The surface that this binder covered on its target, AP-4-A phosphorylase from the Terrabacteria group, consisted mostly of loops bearing charged and aromatic side chains, beside a hydrophobic patch formed by strands. The binder was a helical minibinder of 66 residues. All structures and changes in binding were predicted by computation, and none was checked by measurement.

Target sequence: MRGGRGARSQPEDIVLQNDKVTAFVALGWWPNNPGHVLVVPNPRYENLYDLPLEYGAAVHAASREVALAMKAVHGCHGVSTRQHNEPAGFQEVWHYHLHVFPRWEGDDLYLLSPYRRDTTLEERLPYARKLREFLSRKR

Starting binder, the first running best: GLTKEEILRAMKKEYRERVAARPPEVSEATDEGYRNAMENRKLFNRIMDLAEELGLDYADQWRFLF

Predicted starting complex, target first:
Amino acid sequence: MRGGRGARSQPEDIVLQNDKVTAFVALGWWPNNPGHVLVVPNPRYENLYDLPLEYGAAVHAASREVALAMKAVHGCHGVSTRQHNEPAGFQEVWHYHLHVFPRWEGDDLYLLSPYRRDTTLEERLPYARKLREFLSRKR
Amino acid sequence: GLTKEEILRAMKKEYRERVAARPPEVSEATDEGYRNAMENRKLFNRIMDLAEELGLDYADQWRFLF
């Protein structure tokens, strides 16, 4: 509607957060992988080389929990993770972020690279709520 | 002069405009494309430095980054 006001990430997108990392449903989706999640360290670390091992472990642990949640609540056939470093590595946001994609047979994620679109909060909320509810039931 | 909050808002606006002007699939083959990426990196870091100076929580700031 008005200039993409709903095209910005919101606190309601958060599905998991602890003292080291935040995981949230991404603003930009590829056509066949709705509700993919970004896992980020809370402190500012630019890329793979800059991320302390302690935060790397925390990112990995969160990504594992998110992946299991996706399989449970989105019914995806599998999960892919992806992380980019430097311009030649397709890094566009200068804060470390790991993508966690729900995957389905034939979803063509890598072939559909140019077709990313920004989403509205209304679109993202059902995906975020399902993941958050599943993840909040953990002990 | 401008307050630090007004400066932060202006830099965020500039950053969003620069990101919106990029092609959806970035070709890395040109020197201009590389220079633009490095200028975006500089602006990003200035934004984050000022946000930290203002005591803003990263959890609140990631909303404009992603």
């Amino acid at each position: 509607m008005r200039g993409g006001r709903g095209a910005r990430s919101q606190p309601e997108d958060i599905v998991l957060q602890n003292d080291k990392v935040t995981a949230f449903v991404a603003l930009g989706w590829w056509p066949n992988n709705p509700g993919h999640v970004l896992v980020v360290p809370n402190p500012r670390y630019e890329n793979l080389y800059d991320l302390p091992l302690e935060y790397g472990a925390a990112v990995h642990a969160a990504s594992r929990e998110v992946a299991l949640a996706m399989k449970a609540v989105h019914g995806c056939h599998g999960v892919s993770t992806r992380q980019h470093n430097e311009p030649a590595g397709f890094q566009e946001v200068w804060h470390y972020h790991l993508h966690v994609f729900p995957r389905w047979e034939g979803d063509d994620l890598y072939l559909l690279s140019p077709y990313r679109r920004d989403t509205t909060l209304e679109e993202r909320l059902p995906y975020a709520r399902k993941l958050r509810e599943f993840l909040s039931r953990k002990r | 002069g401008l307050t630090k909050e007004e400066i932060l808002r202006a830099m965020k606006k500039e950053y969003r405009e620069r990101v919106a002007a990029r092609p959806p699939e970035v070709s890395e083959a040109t020197d201009e494309g590389y220079r633009n990426a490095m200028e975006n990196r500089k602006l990003f870091n200035r934004i984050m430095d000022l946000a930290e100076e203002l005591g803003l929580d990263y959890a609140d700031q990631w909303r404009f980054l992603f």

The first step put phenylalanine in place of Val26 and tyrosine in place of Phe44. What these edits did, basically, was leave predicted binding as it was. In a binder loop, Phe26 rested against the target's Phe90, which valine had only grazed. In helix 2, Tyr44 kept an aromatic ring against the target's Trp94. Neither edit was kept.

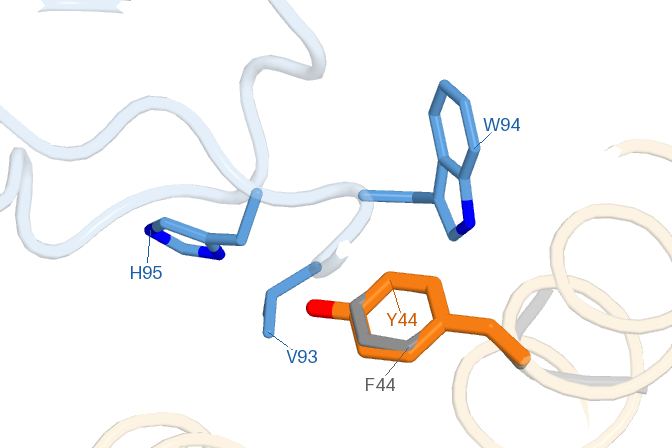
Tyrosine (orange) in place of Phe44 (gray), with the target's Val93, Trp94 and His95 in blue. Each close-up shows one of several predicted models, with close polar atoms joined by dashes; the discussion ignores those that don't recur across predictions.

The second step evaluated isoleucine in place of Arg41, and the result was a looser predicted binder than the running best. From helix 2, arginine had lain against the target's Trp94 and formed a salt bridge with its Glu46. Isoleucine could not be placed reliably, but a short, uncharged side chain probably could not do both jobs. Arg41 stayed.

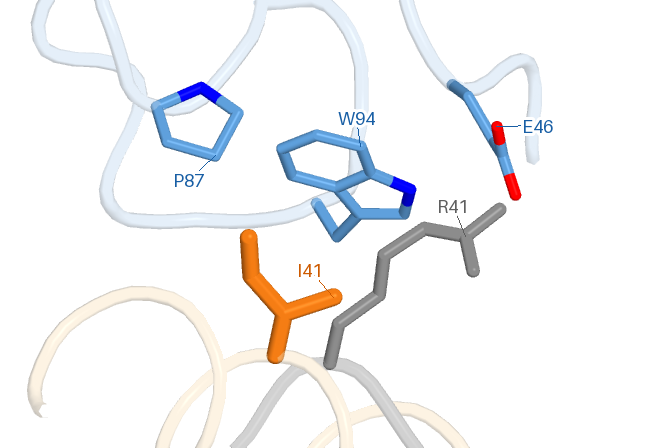
Isoleucine in place of Arg41, near the target's Glu46, Pro87 and Trp94.

Introducing lysine in place of Arg16 and tyrosine in place of Phe66 at the third step left modelled binding intact. In helix 1, Arg16 had sat against the target's like-charged Arg8, whereas lysine merely brushed its Ala7. At the binder's tip, Tyr66 stayed on the target's hydrophobic patch, losing Val40 but forming hydrogen bonds with His97 and, through its own backbone, Ser9. The running best was unchanged.

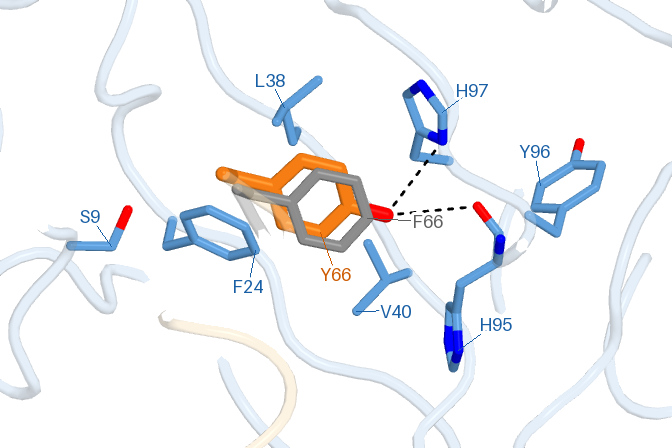
Tyrosine in place of Phe66, among the target's Ser9, Phe24, Leu38, Val40 and His97.

The fourth step put methionine in place of Phe44, tryptophan in place of Asn45 and isoleucine in place of Asp49, all in helix 2. What they did was reduce predicted binding sharply. Phe44 had leaned on the target's Trp94, Asp49 had paired with the target's Arg44, and Asn45 had made only glancing contact. The new side chains had no dependable placement. Losing a ring and a salt bridge while adding bulk plausibly hurt, though no single edit could be blamed. All were dropped.

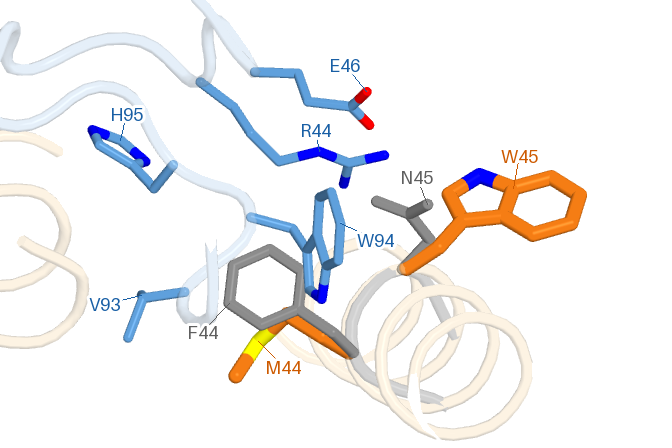
Methionine in place of Phe44 and tryptophan in place of Asn45, laid onto the earlier design's pose beside the target's Arg44, Glu46 and Trp94.

It was glutamate in place of Arg22 that the fifth step tested, and the variant was predicted to bind about as tightly as the running best. This loop arginine had formed a salt bridge with the target's Glu92, while glutamate found no lasting partner. The bridge apparently contributed little, as is common where water competes for the charges. Arg22 was retained.

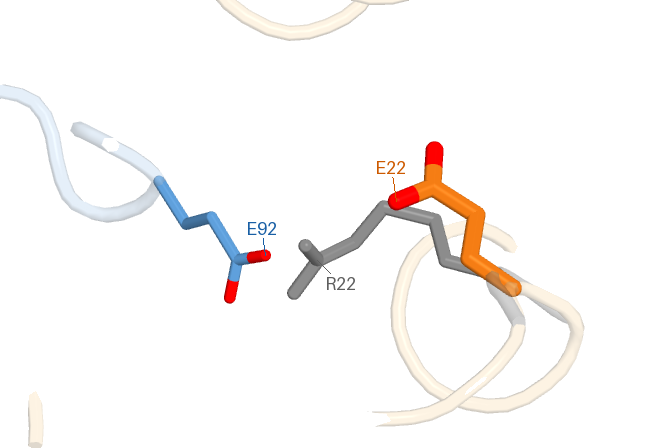
Glutamate in place of Arg22, with the target's Glu92.

At the sixth step, introducing phenylalanine in place of Arg41, tryptophan in place of Asp49 and histidine in place of Tyr58 lowered computed binding. The old residues had supplied salt bridges to the target's Glu46 and Arg44 and, from helix 3, contact with its Asn42. Where the replacements sat was uncertain. The lost charge pairs offered a likely explanation, consistent with the earlier edits at binder positions 41 and 49. The variant was set aside.

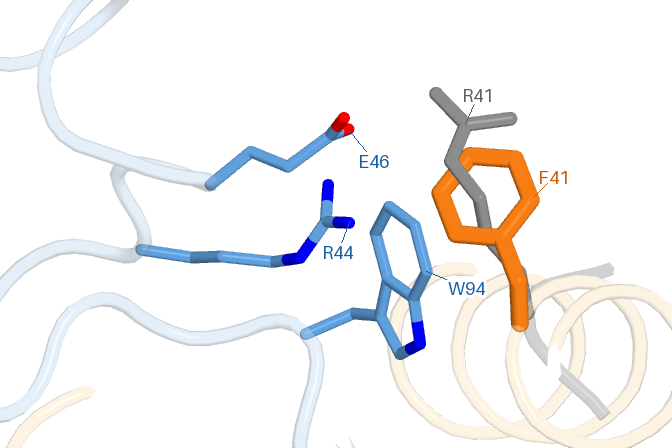
Phenylalanine in place of Arg41, near the target's Arg44, Glu46 and Trp94.

The seventh step put glutamine in place of Ala29 and isoleucine in place of Trp62. What the pair did was boost predicted binding, and both were carried forward. In helix 3, tryptophan had covered the target's Ser9, Ile14 and Phe24; isoleucine met its Val40 and His95 instead, and the binder's Arg63 shifted onto that Phe24. The smaller side chain may have let the helix settle differently, although Gln29, skimming the target's Ala88 from the loop, could have contributed.

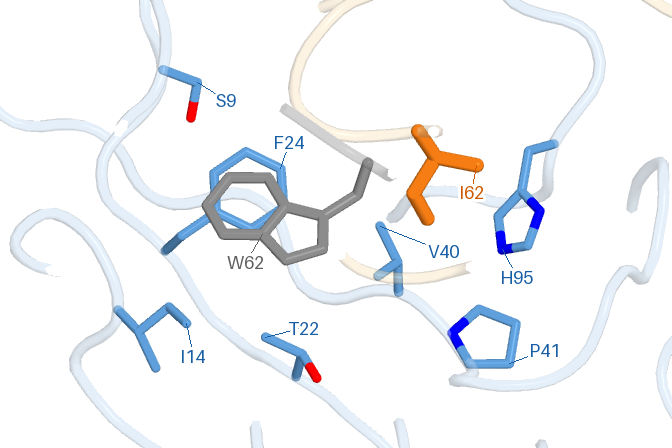
Isoleucine in place of Trp62, with the target's Ser9, Ile14, Phe24, Val40 and His95.

The eighth step evaluated glutamine in place of Phe64, giving a tighter predicted binder that became the running best. Both side chains, in helix 3, scarcely reached the target's Ser9, so their own contacts did not explain the gain. Elsewhere, the binder's Pro24 and Ala59 met the target's Pro114 and Asn42, respectively, and its Arg63 hydrogen-bonded to the backbone of the target's Ser9.

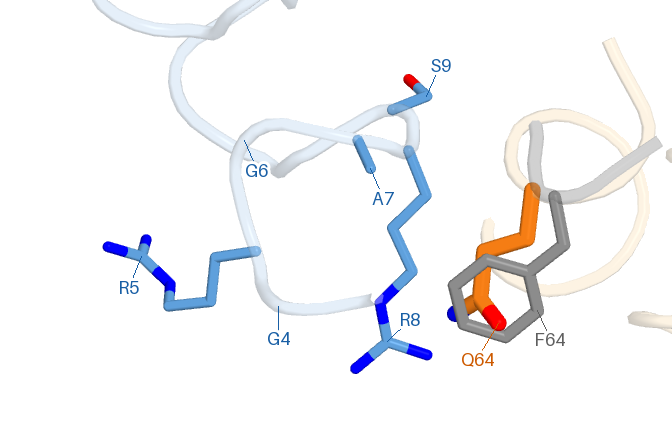
Glutamine in place of Phe64, beside the target's stretch from Gly4 to Ser9.

Introducing glutamate in place of Arg9, proline in place of Gln29 and glutamate in place of Tyr58 at the ninth step raised modelled binding. In helix 1, Arg9 had lacked a steady partner, but Glu9 formed a salt bridge with the target's Arg8. Glu58 settled against the target's Pro43, where tyrosine had only brushed the neighbouring residues, and Pro29 made no lasting contact. The new charge pair was a plausible cause, though it was not tested alone. All three edits were kept.

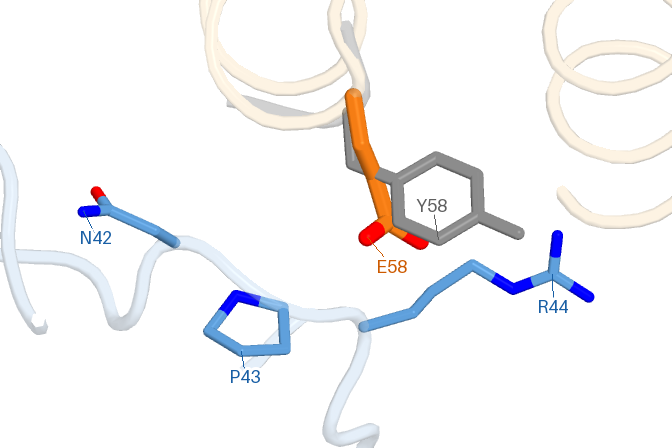
Glutamate in place of Tyr58, with the target's Asn42, Pro43 and Arg44.

What aspartate in place of Lys13 did, at the tenth step, was boost predicted binding. Lysine had made no consistent contact, whereas aspartate, one helical turn from the binder's Glu9, joined it in pairing with the target's Arg8. Arginine can engage several carboxylates at once, so a more acidic face on helix 1 probably suited it. Asp13 joined the running best.

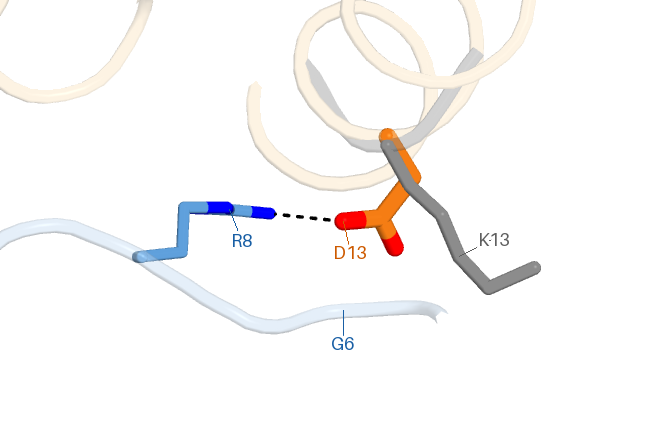
Aspartate in place of Lys13, near the target's Gly6 and Arg8.

It was tyrosine in place of Gly33 that the eleventh step examined, and computed binding was about as tight as that of the running best. Unlike glycine, this helix 2 tyrosine reached the target's Pro87 and hydrogen-bonded to its backbone. However, the binder's Glu25 lost its bonds to the target's Arg82 and His84, perhaps cancelling the benefit. The running best stood.

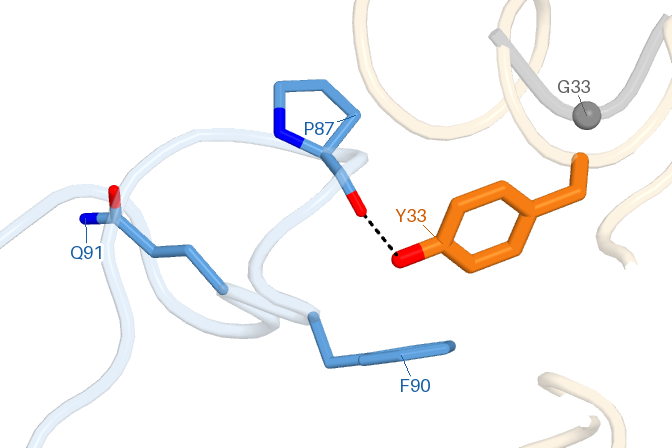
Tyrosine in place of Gly33, with the target's Pro87, Phe90 and Gln91.

At the twelfth step, introducing glycine in place of Val26, glutamine in place of Pro29 and tyrosine in place of Gly33 raised predicted binding. Positions 29 and 33, previously without steady partners, now both lay against the target's Phe90 and hydrogen-bonded to its backbone, Gln29 at Pro87 and Ala88, and Tyr33 at Pro87. Gly26, like valine, hardly touched the target. Since Tyr33 alone had not helped, a more flexible loop may have let these contacts form together. All three edits were carried forward.

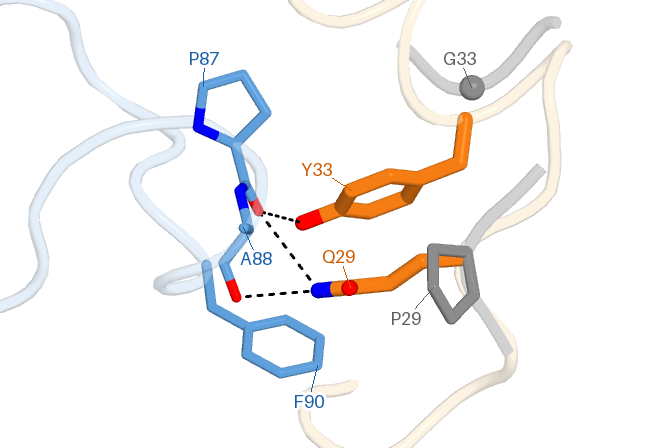
Glutamine in place of Pro29 and tyrosine in place of Gly33, with the target's Pro87, Ala88 and Phe90.

The thirteenth step put glutamine in place of Tyr33, serine in place of Ala37 and tyrosine in place of Gln64. What this did, basically, was reduce modelled binding. Gln33 lost the tyrosine's hold on the target's Pro87 and Phe90, and Tyr64 exchanged a hydrogen bond to the target's Arg8 for contact with its Ser9. Ser37 preserved alanine's contacts, making the other edits likelier causes, though none was isolated. None was adopted.

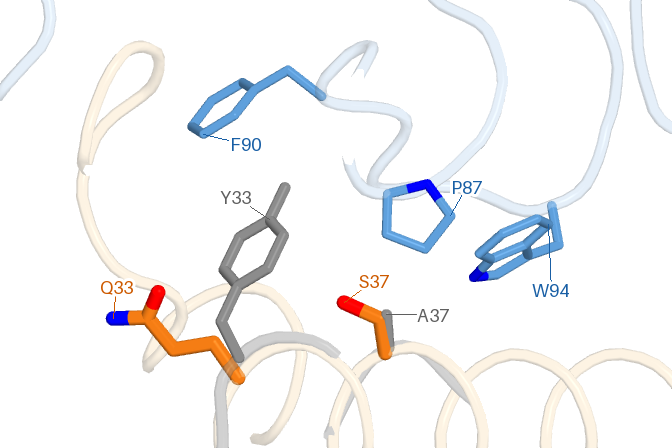
Serine in place of Ala37 and glutamine in place of Tyr33, near the target's Pro87, Phe90 and Trp94.

The fourteenth step evaluated glutamate in place of Tyr34, and the result was a looser predicted binder than the running best. In helix 2, tyrosine had spanned the target's Pro87 and Ala88, while glutamate reached only the proline. The binder's loop also lost contacts with the target's Arg82, His84 and Pro114. A charge probably suited the nonpolar proline and alanine less well than a ring did, and Tyr34 stayed.

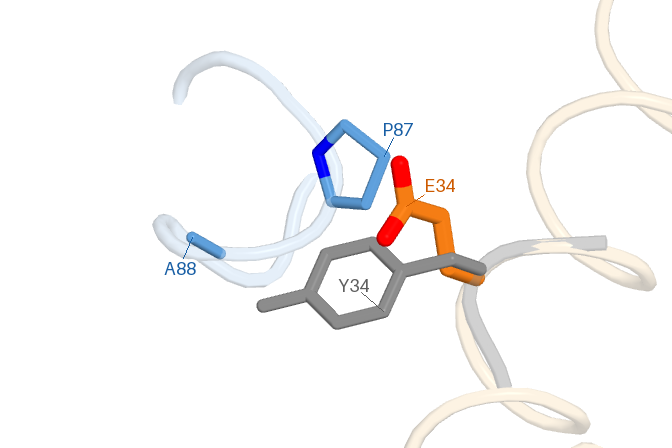
Glutamate in place of Tyr34, beside the target's Pro87 and Ala88.

Introducing valine in place of Ile62 at the fifteenth step left computed binding essentially intact. Valine, one carbon smaller, still met the target's His95 but no longer reached its Arg44. Either branched hydrophobic side chain seemed adequate here, and the running best kept isoleucine.

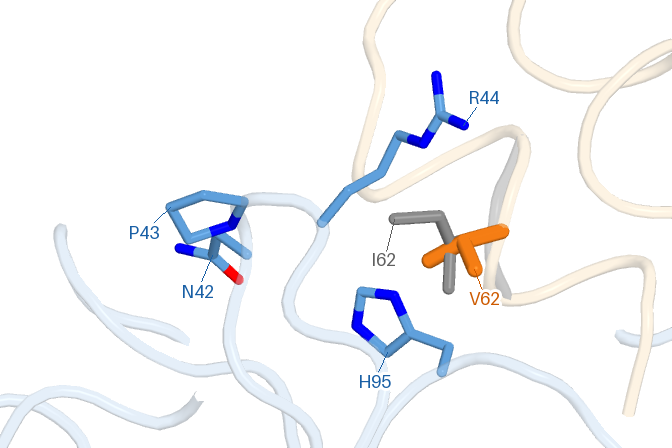
Valine in place of Ile62, with the target's Asn42, Pro43, Arg44 and His95.

The sixteenth step put tryptophan in place of Gln29, valine in place of Glu58 and glutamine in place of Phe66. What these edits did was reduce predicted binding. Trp29 lay on the target's Pro87 and Ala88 without glutamine's hydrogen bonds, and Val58 touched the target's Arg44 without glutamate's bond to that residue's backbone. Gln66 brought a polar amide to the hydrophobic patch and lost the target's Val40 and His95. Any of these could have mattered, and all were dropped.

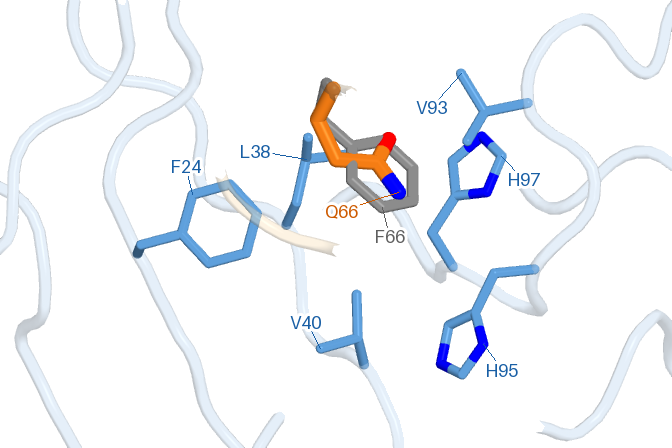
Glutamine in place of Phe66, among the target's Phe24, Leu38, Val40, Val93, His95 and His97.

The best design overall came from the twelfth step and was predicted to bind far better than the start, with a confidently modelled interface. Its changed residues were Glu9, Asp13, Gly26, Gln29, Tyr33, Glu58, Ile62 and Gln64.

Final sequence: GLTKEEILEAMKDEYRERVAARPPEGSEQTDEYYRNAMENRKLFNRIMDLAEELGLDEADQIRQLF

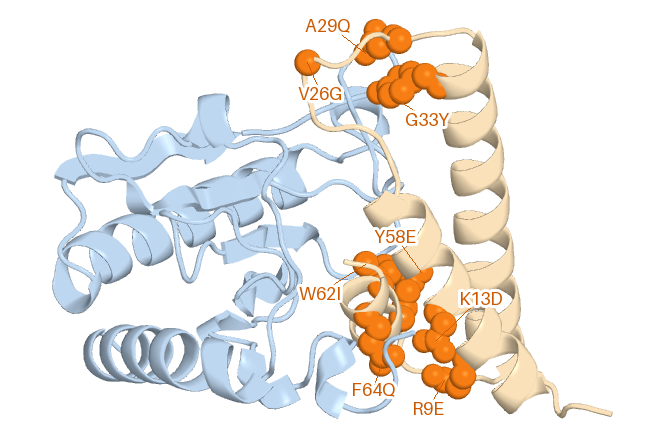
The whole final complex, with the target pale blue, the binder pale orange and the side chains that differ from the start as orange spheres.

Against this target, the predictions favored matching charges: acidic side chains at binder positions 9 and 13 for the target's Arg8, and arginine at 41 for its Glu46 and Trp94. They also favored tyrosine at 34 over the target's Pro87 and Ala88, with Gly26, Gln29 and Tyr33 working as a set beside the same loop. In helix 3, they favored glutamine over phenylalanine at 64 and accepted either isoleucine or valine at 62. On evidence from combined edits only, they supported aspartate at 49 for the target's Arg44, glutamate at 58 near its Pro43, and aromatic rings at 44 and 66 for its Trp94 and hydrophobic patch.

The changes to avoid, by these predictions, were a hydrophobic residue at binder position 41, glutamate at 34, and combinations that removed the rings at 33, 44 or 66 or the charge at 49. A new contact did not always improve predicted binding, so each had to be weighed against what changed across the rest of the interface.